# Nanobody substitutions against a sugar ABC transporter permease

The target is a sugar ABC transporter permease from Pseudonocardiaceae.

Target sequence: MNDWAHDLVRRMCDQVDETEAAAGERCPLYLHNGHWRTSARGSWTGGFWAGLLTLRALATGTGDVAPARDRLDVWADADTVLRGMIFWYGSGAERLGLIAPRSSTAKVADSLASGFDPELGAIPWGTALAADGPPVRADGAAGAVPLLDAHGHRDIARHHRDAHSRLDPDWPRGKAWLLLTDPRTDRNVSTEDSSALAIAAVALLKAGRREEGERLLRTLPEGAEYDGMTGLKVVWGDFFTFLGAAIVTGLVLPDAW

Starting nanobody, numbered sequentially: EVQLVESGGGLVKPGGSLRLSCAASGFTISTYATAWFRQAPGKEREFVSAITRSGSTYYARSVKGRFTISRDNAKNSLYLQMNSLRAEDTAVYYCAATLIGGIVEDEDWYRYWGQGTLVTVSS

Every structure here, and every effect on binding, is computed rather than measured.

## 1. Y110G

In the binder's CDR3, Y110 hydrogen-bonds through its backbone to target R37. What happens when glycine replaces it?

Predicted binding is greatly reduced, and the starting nanobody remains the working design. The mutant cannot be placed reliably on the target. A backbone bond does not explain the need for tyrosine, though its ring may support the loop's shape.

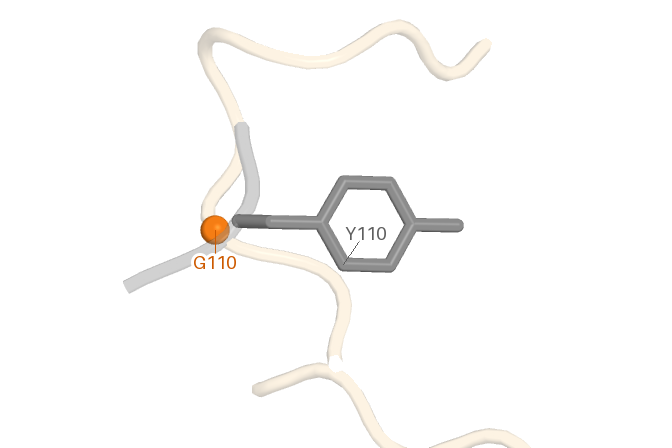
Binder Y110G is shown with the old side chain gray and the new orange; target residues, blue elsewhere, are too distant to appear. The close-ups each come from a single predicted structure, whose polar contacts are dashed; the description keeps to bonds found in a majority of the models.

## 2. I103M and W109F

Binder I103 rests against target W44, L82, W125 and L129. Binder W109 contacts target L29, Y30, S43, W44, T45 and W236, hydrogen-bonding to S43. How do methionine and phenylalanine fare in their places?

The pair is computed to be unfavorable and is dropped. No dependable binding mode emerges. Both positions stay hydrophobic, so shape or tryptophan's hydrogen bond may matter, but either substitution could be responsible.

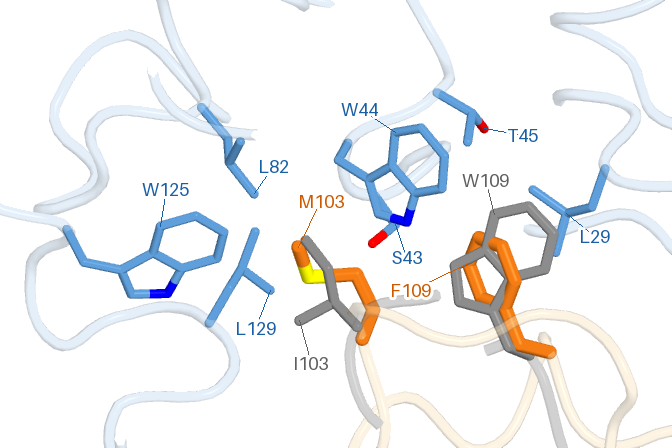
Binder I103M and W109F appear with target L29, S43, W44, T45, L82, W125 and L129.

## 3. D108Q and Y110Q

Binder D108 touches and hydrogen-bonds to target S39, while its backbone and that of binder Y110 bond to target R37. What if both become glutamine?

A large predicted loss follows, so neither is kept. The mutant's placement is uncertain. Longer, neutral glutamine may fit poorly beside target S39, although the loss of tyrosine alone could account for the result.

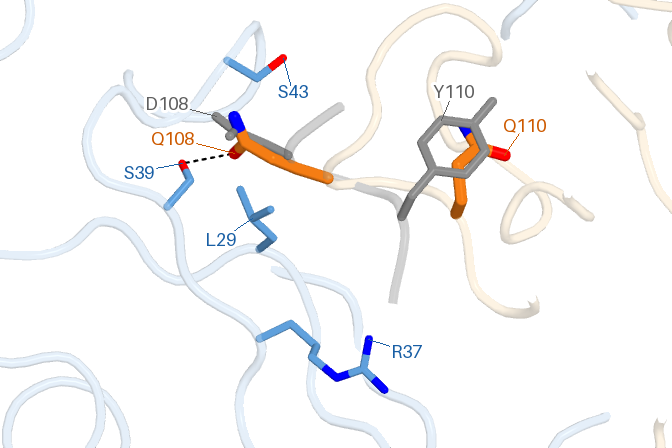
Binder D108Q and Y110Q appear with target L29, R37, S39 and S43.

## 4. L99V and I100Y

In CDR3, binder L99 lies against target M229 and L232, and binder I100 against target Y30, Y226 and L232. What comes of a smaller valine at 99 and a larger tyrosine at 100?

Predicted binding is reduced, and the working design stands. The new contacts cannot be assigned with confidence. Valine might leave a gap, or tyrosine might crowd the target's rings; this mutant cannot separate the two.

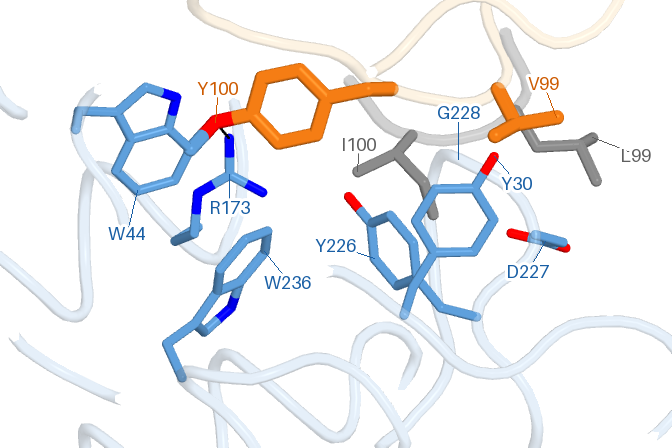
Binder L99V and I100Y appear with target residues including Y30, W44, Y226 and W236.

## 5. Y110E

What does glutamate do in place of binder Y110, whose backbone bonds to target R37?

It is computed to be strongly unfavorable and is set aside. There is no trustworthy model of the complex to explain why. With glycine also faring badly, the missing ring seems a likelier cause than the added charge.

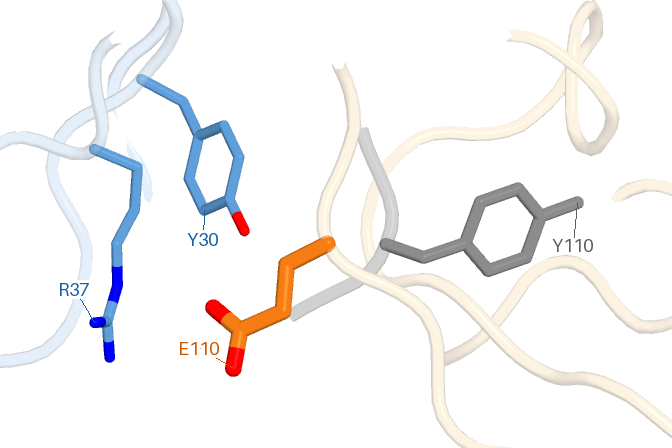
Binder Y110E is shown near target Y30 and R37.

## 6. W109V

Binder W109 nestles among target L29, Y30, S43, W44, T45 and W236. How does valine compare?

The predicted loss is large, so tryptophan stays. The mutant has no convincing position on the target. Valine is probably too small for this partly aromatic site, and its side chain cannot hydrogen-bond to target S43.

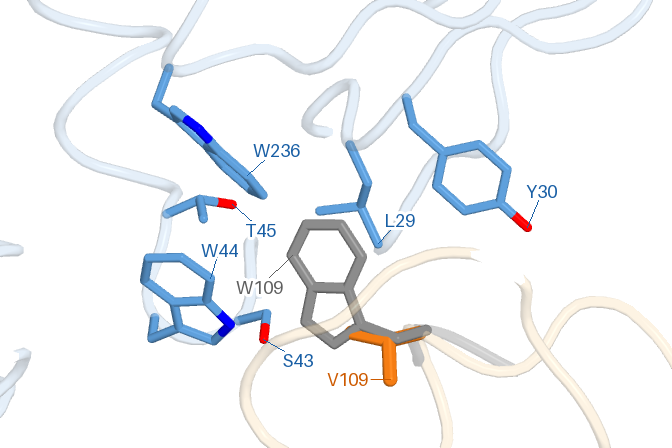
Binder W109V, overlaid on the earlier design's pose, appears among target L29, Y30, S43, W44, T45 and W236.

## 7. G102L

Binder G102, in CDR3, only grazes target W44 and R173. What is the effect of leucine here?

Predicted binding is improved, and this mutant becomes the working design. Leucine settles against target W44, R173, Y226 and W236. It probably fills space that glycine leaves empty, burying nonpolar surface against the rings.

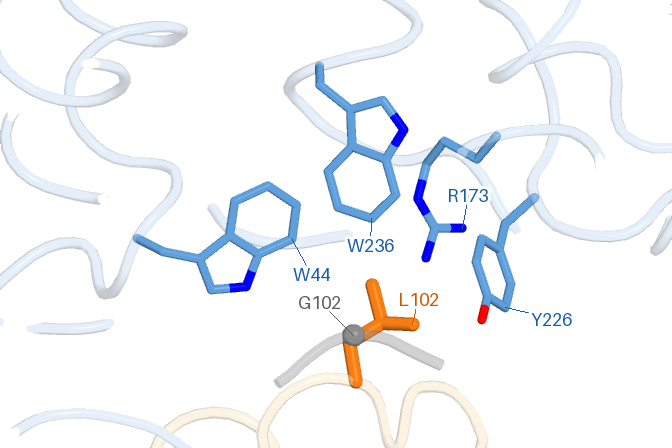
Binder G102L is shown with target W44, R173, Y226 and W236.

## 8. D108I

Binder D108 hydrogen-bonds to target S39 and, by its backbone, to target R37. What if it becomes isoleucine?

Predicted binding is sharply reduced, and aspartate is retained. How the mutant would sit is unclear. A branched hydrocarbon cannot accept a hydrogen bond from serine, which may make it a poor match for this polar patch.

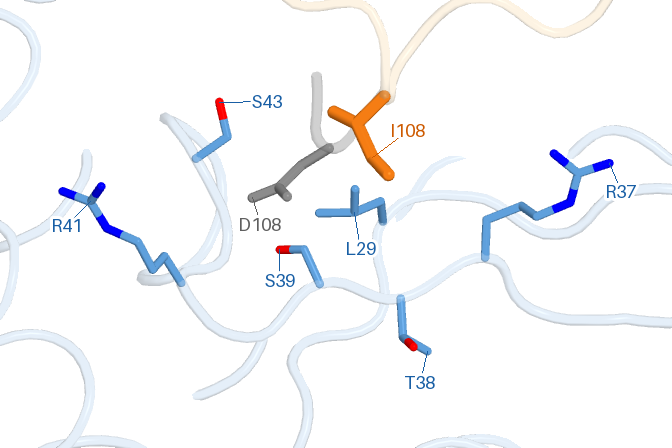
Binder D108I appears with target residues including R37, S39, R41 and S43.

## 9. E105L and D108W

In the working design, E105 of CDR3 touches target A130 and hydrogen-bonds to its backbone, while binder D108 engages target R37 and S39. How do leucine at 105 and tryptophan at 108 perform?

Together they bring a large predicted loss and are discarded. No reliable contacts can be described. Trading acidic groups for hydrophobic bulk probably sacrifices hydrogen bonds, though each substitution's share is unknown.

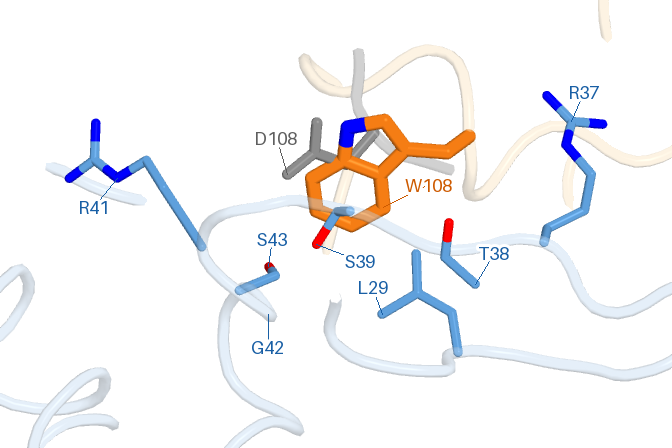
Binder D108W appears with target residues including L29, R37, S39 and S43.

## 10. Y58H and W109M

Binder Y58, in CDR2, just brushes target D132, whereas binder W109 fills the site around target Y30, W44 and W236. What follows from histidine at 58 and methionine at 109?

The combination is computed to be highly unfavorable and is not carried forward. Histidine still only skims target D132. Methionine touches target Y30 and W44 and bonds through its backbone to Y30, but loses target L29, S43, T45 and W236. That smaller footprint is the likelier cause, although Y58H is not tested alone.

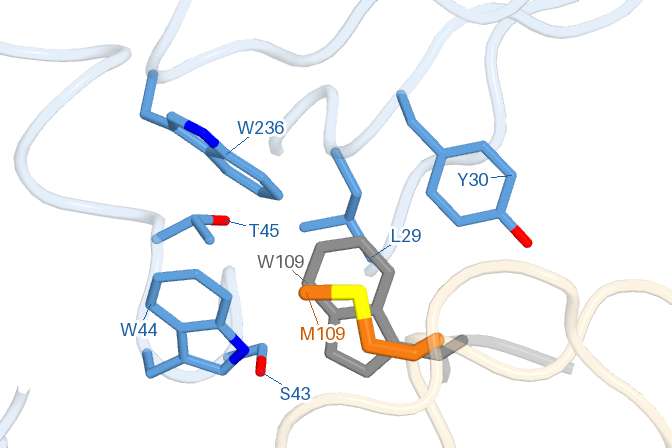
Binder W109M is shown among target L29, Y30, S43, W44, T45 and W236.

## 11. D108R

What happens when arginine reverses the charge of binder D108, the partner of target R37 and S39?

The result is a large predicted loss, leaving the working design as it is. The bound arrangement is unresolved. Repulsion from target R37 may contribute, but neutral replacements also fare badly, suggesting that aspartate's compact shape and hydrogen bonding matter.

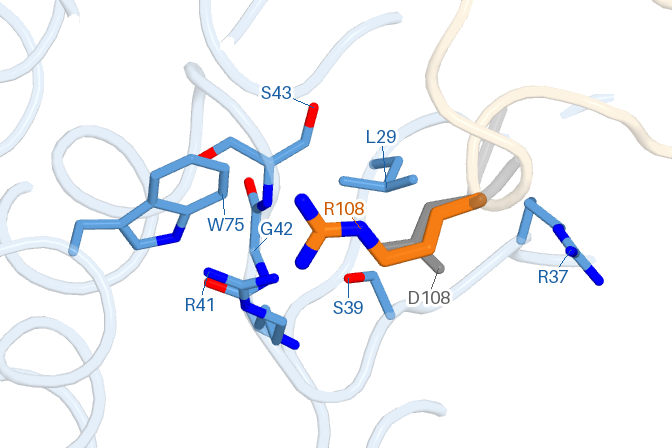
Binder D108R, overlaid on the earlier design's pose, appears with target residues including R37, S39, R41 and W75.

## 12. L99P and L102E

Binder L99 now contacts target H32 and L232, and binder L102 contacts target W44, R173, Y226 and W236. What do proline at 99 and glutamate at 102 bring?

They bring a large predicted gain, and both enter the working design. Proline keeps leucine's partners and adds target Y30. Glutamate lies against target R173, Y226 and W236, forming a salt bridge with R173 and a hydrogen bond with Y226. Elsewhere, binder Y32 meets target H32, binder R111 bonds to the backbone of target H35, and binder Y110 loses its bond to target R37. Charge pairing and a stiffer loop may both help, but this mutant cannot divide the credit.

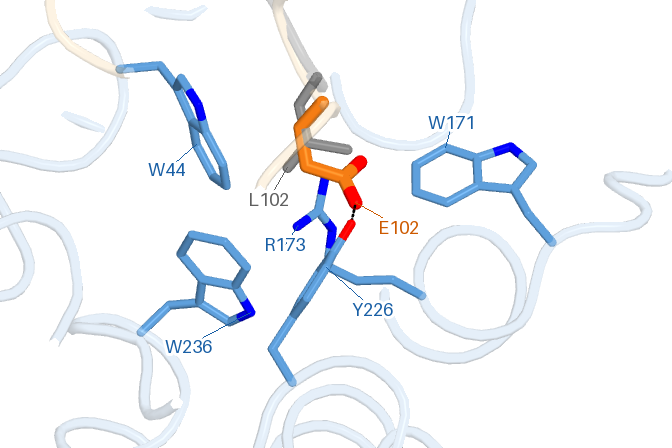
Binder L102E is shown with target W44, W171, R173, Y226 and W236.

## 13. S56R and G101S

Binder S56, in CDR2, has no lasting contact with the target, and binder G101, in CDR3, only lightly meets target Y226. How does the design respond to arginine at 56 and serine at 101?

The pair is computed to be favorable and is kept. Arginine makes marginal contact with target D170, while serine's backbone hydrogen-bonds to target Y226. Glycine makes such a bond in the starting design, so serine may steady a conformation that restores it. Arginine might add electrostatic attraction; neither effect is isolated.

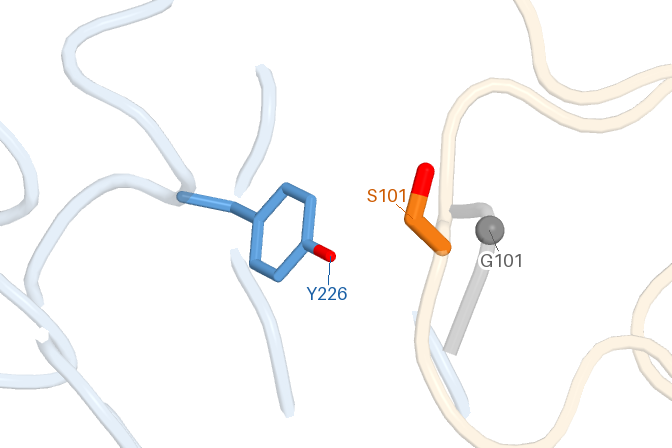
Binder G101S is shown beside target Y226.

## 14. E102L

Binder E102 now touches target W44, R173 and Y226, with a salt bridge to R173 and a hydrogen bond to Y226. What happens if leucine returns?

Predicted binding is reduced, so glutamate stays. Leucine contacts target W44 and W236 but makes neither polar interaction, and binder framework residue K64 no longer rests against target D132. This single substitution suggests that pairing with the site's polar groups is worth more than hydrophobic filling alone.

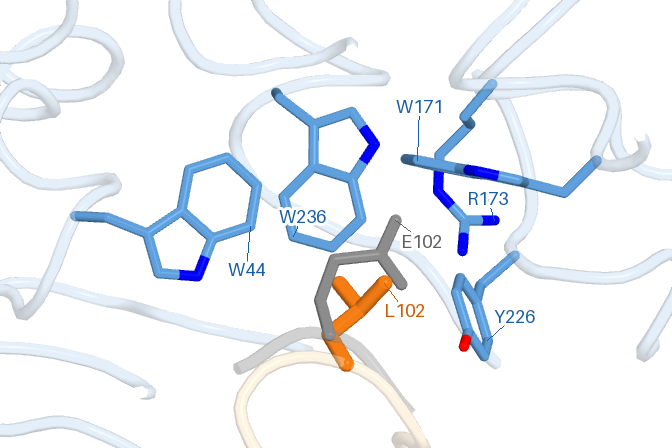
Binder E102L appears with target W44, W171, R173, Y226 and W236.

## What the predictions favor

The best design overall is mutant 13, which carries S56R, L99P, G101S and G102E relative to the start. Its predicted binding is greatly improved, and its interface is modelled with confidence.

Final sequence: EVQLVESGGGLVKPGGSLRLSCAASGFTISTYATAWFRQAPGKEREFVSAITRSGRTYYARSVKGRFTISRDNAKNSLYLQMNSLRAEDTAVYYCAATPISEIVEDEDWYRYWGQGTLVTVSS

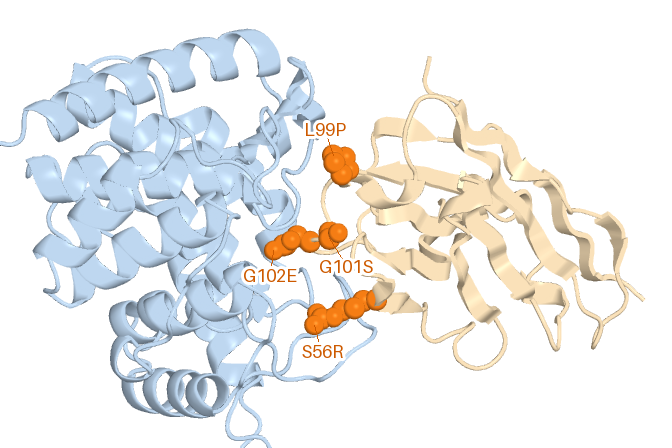
The final complex shows the target in pale blue and the binder in pale orange, with side chains changed from the start as orange spheres.

CDR3 carries most of the modelled interface. The predictions favor tryptophan at binder position 109, against target Y30, W44 and W236, and a compact aspartate at 108, beside target S39. At binder position 102, leucine is preferred to glycine, and glutamate, which pairs with target R173 and Y226, is preferred to leucine.

Binder I100 and I103 supply hydrophobic contacts, while P99, S101 and R56 are supported only as parts of paired substitutions. Outside CDR3, binder R53 and K64 form salt bridges with target D227 and D132, respectively, though neither is varied.

The predictions argue against shrinking binder W109, putting hydrophobic or positive side chains at 108, or replacing Y110, whose apparent importance its target contacts do not explain.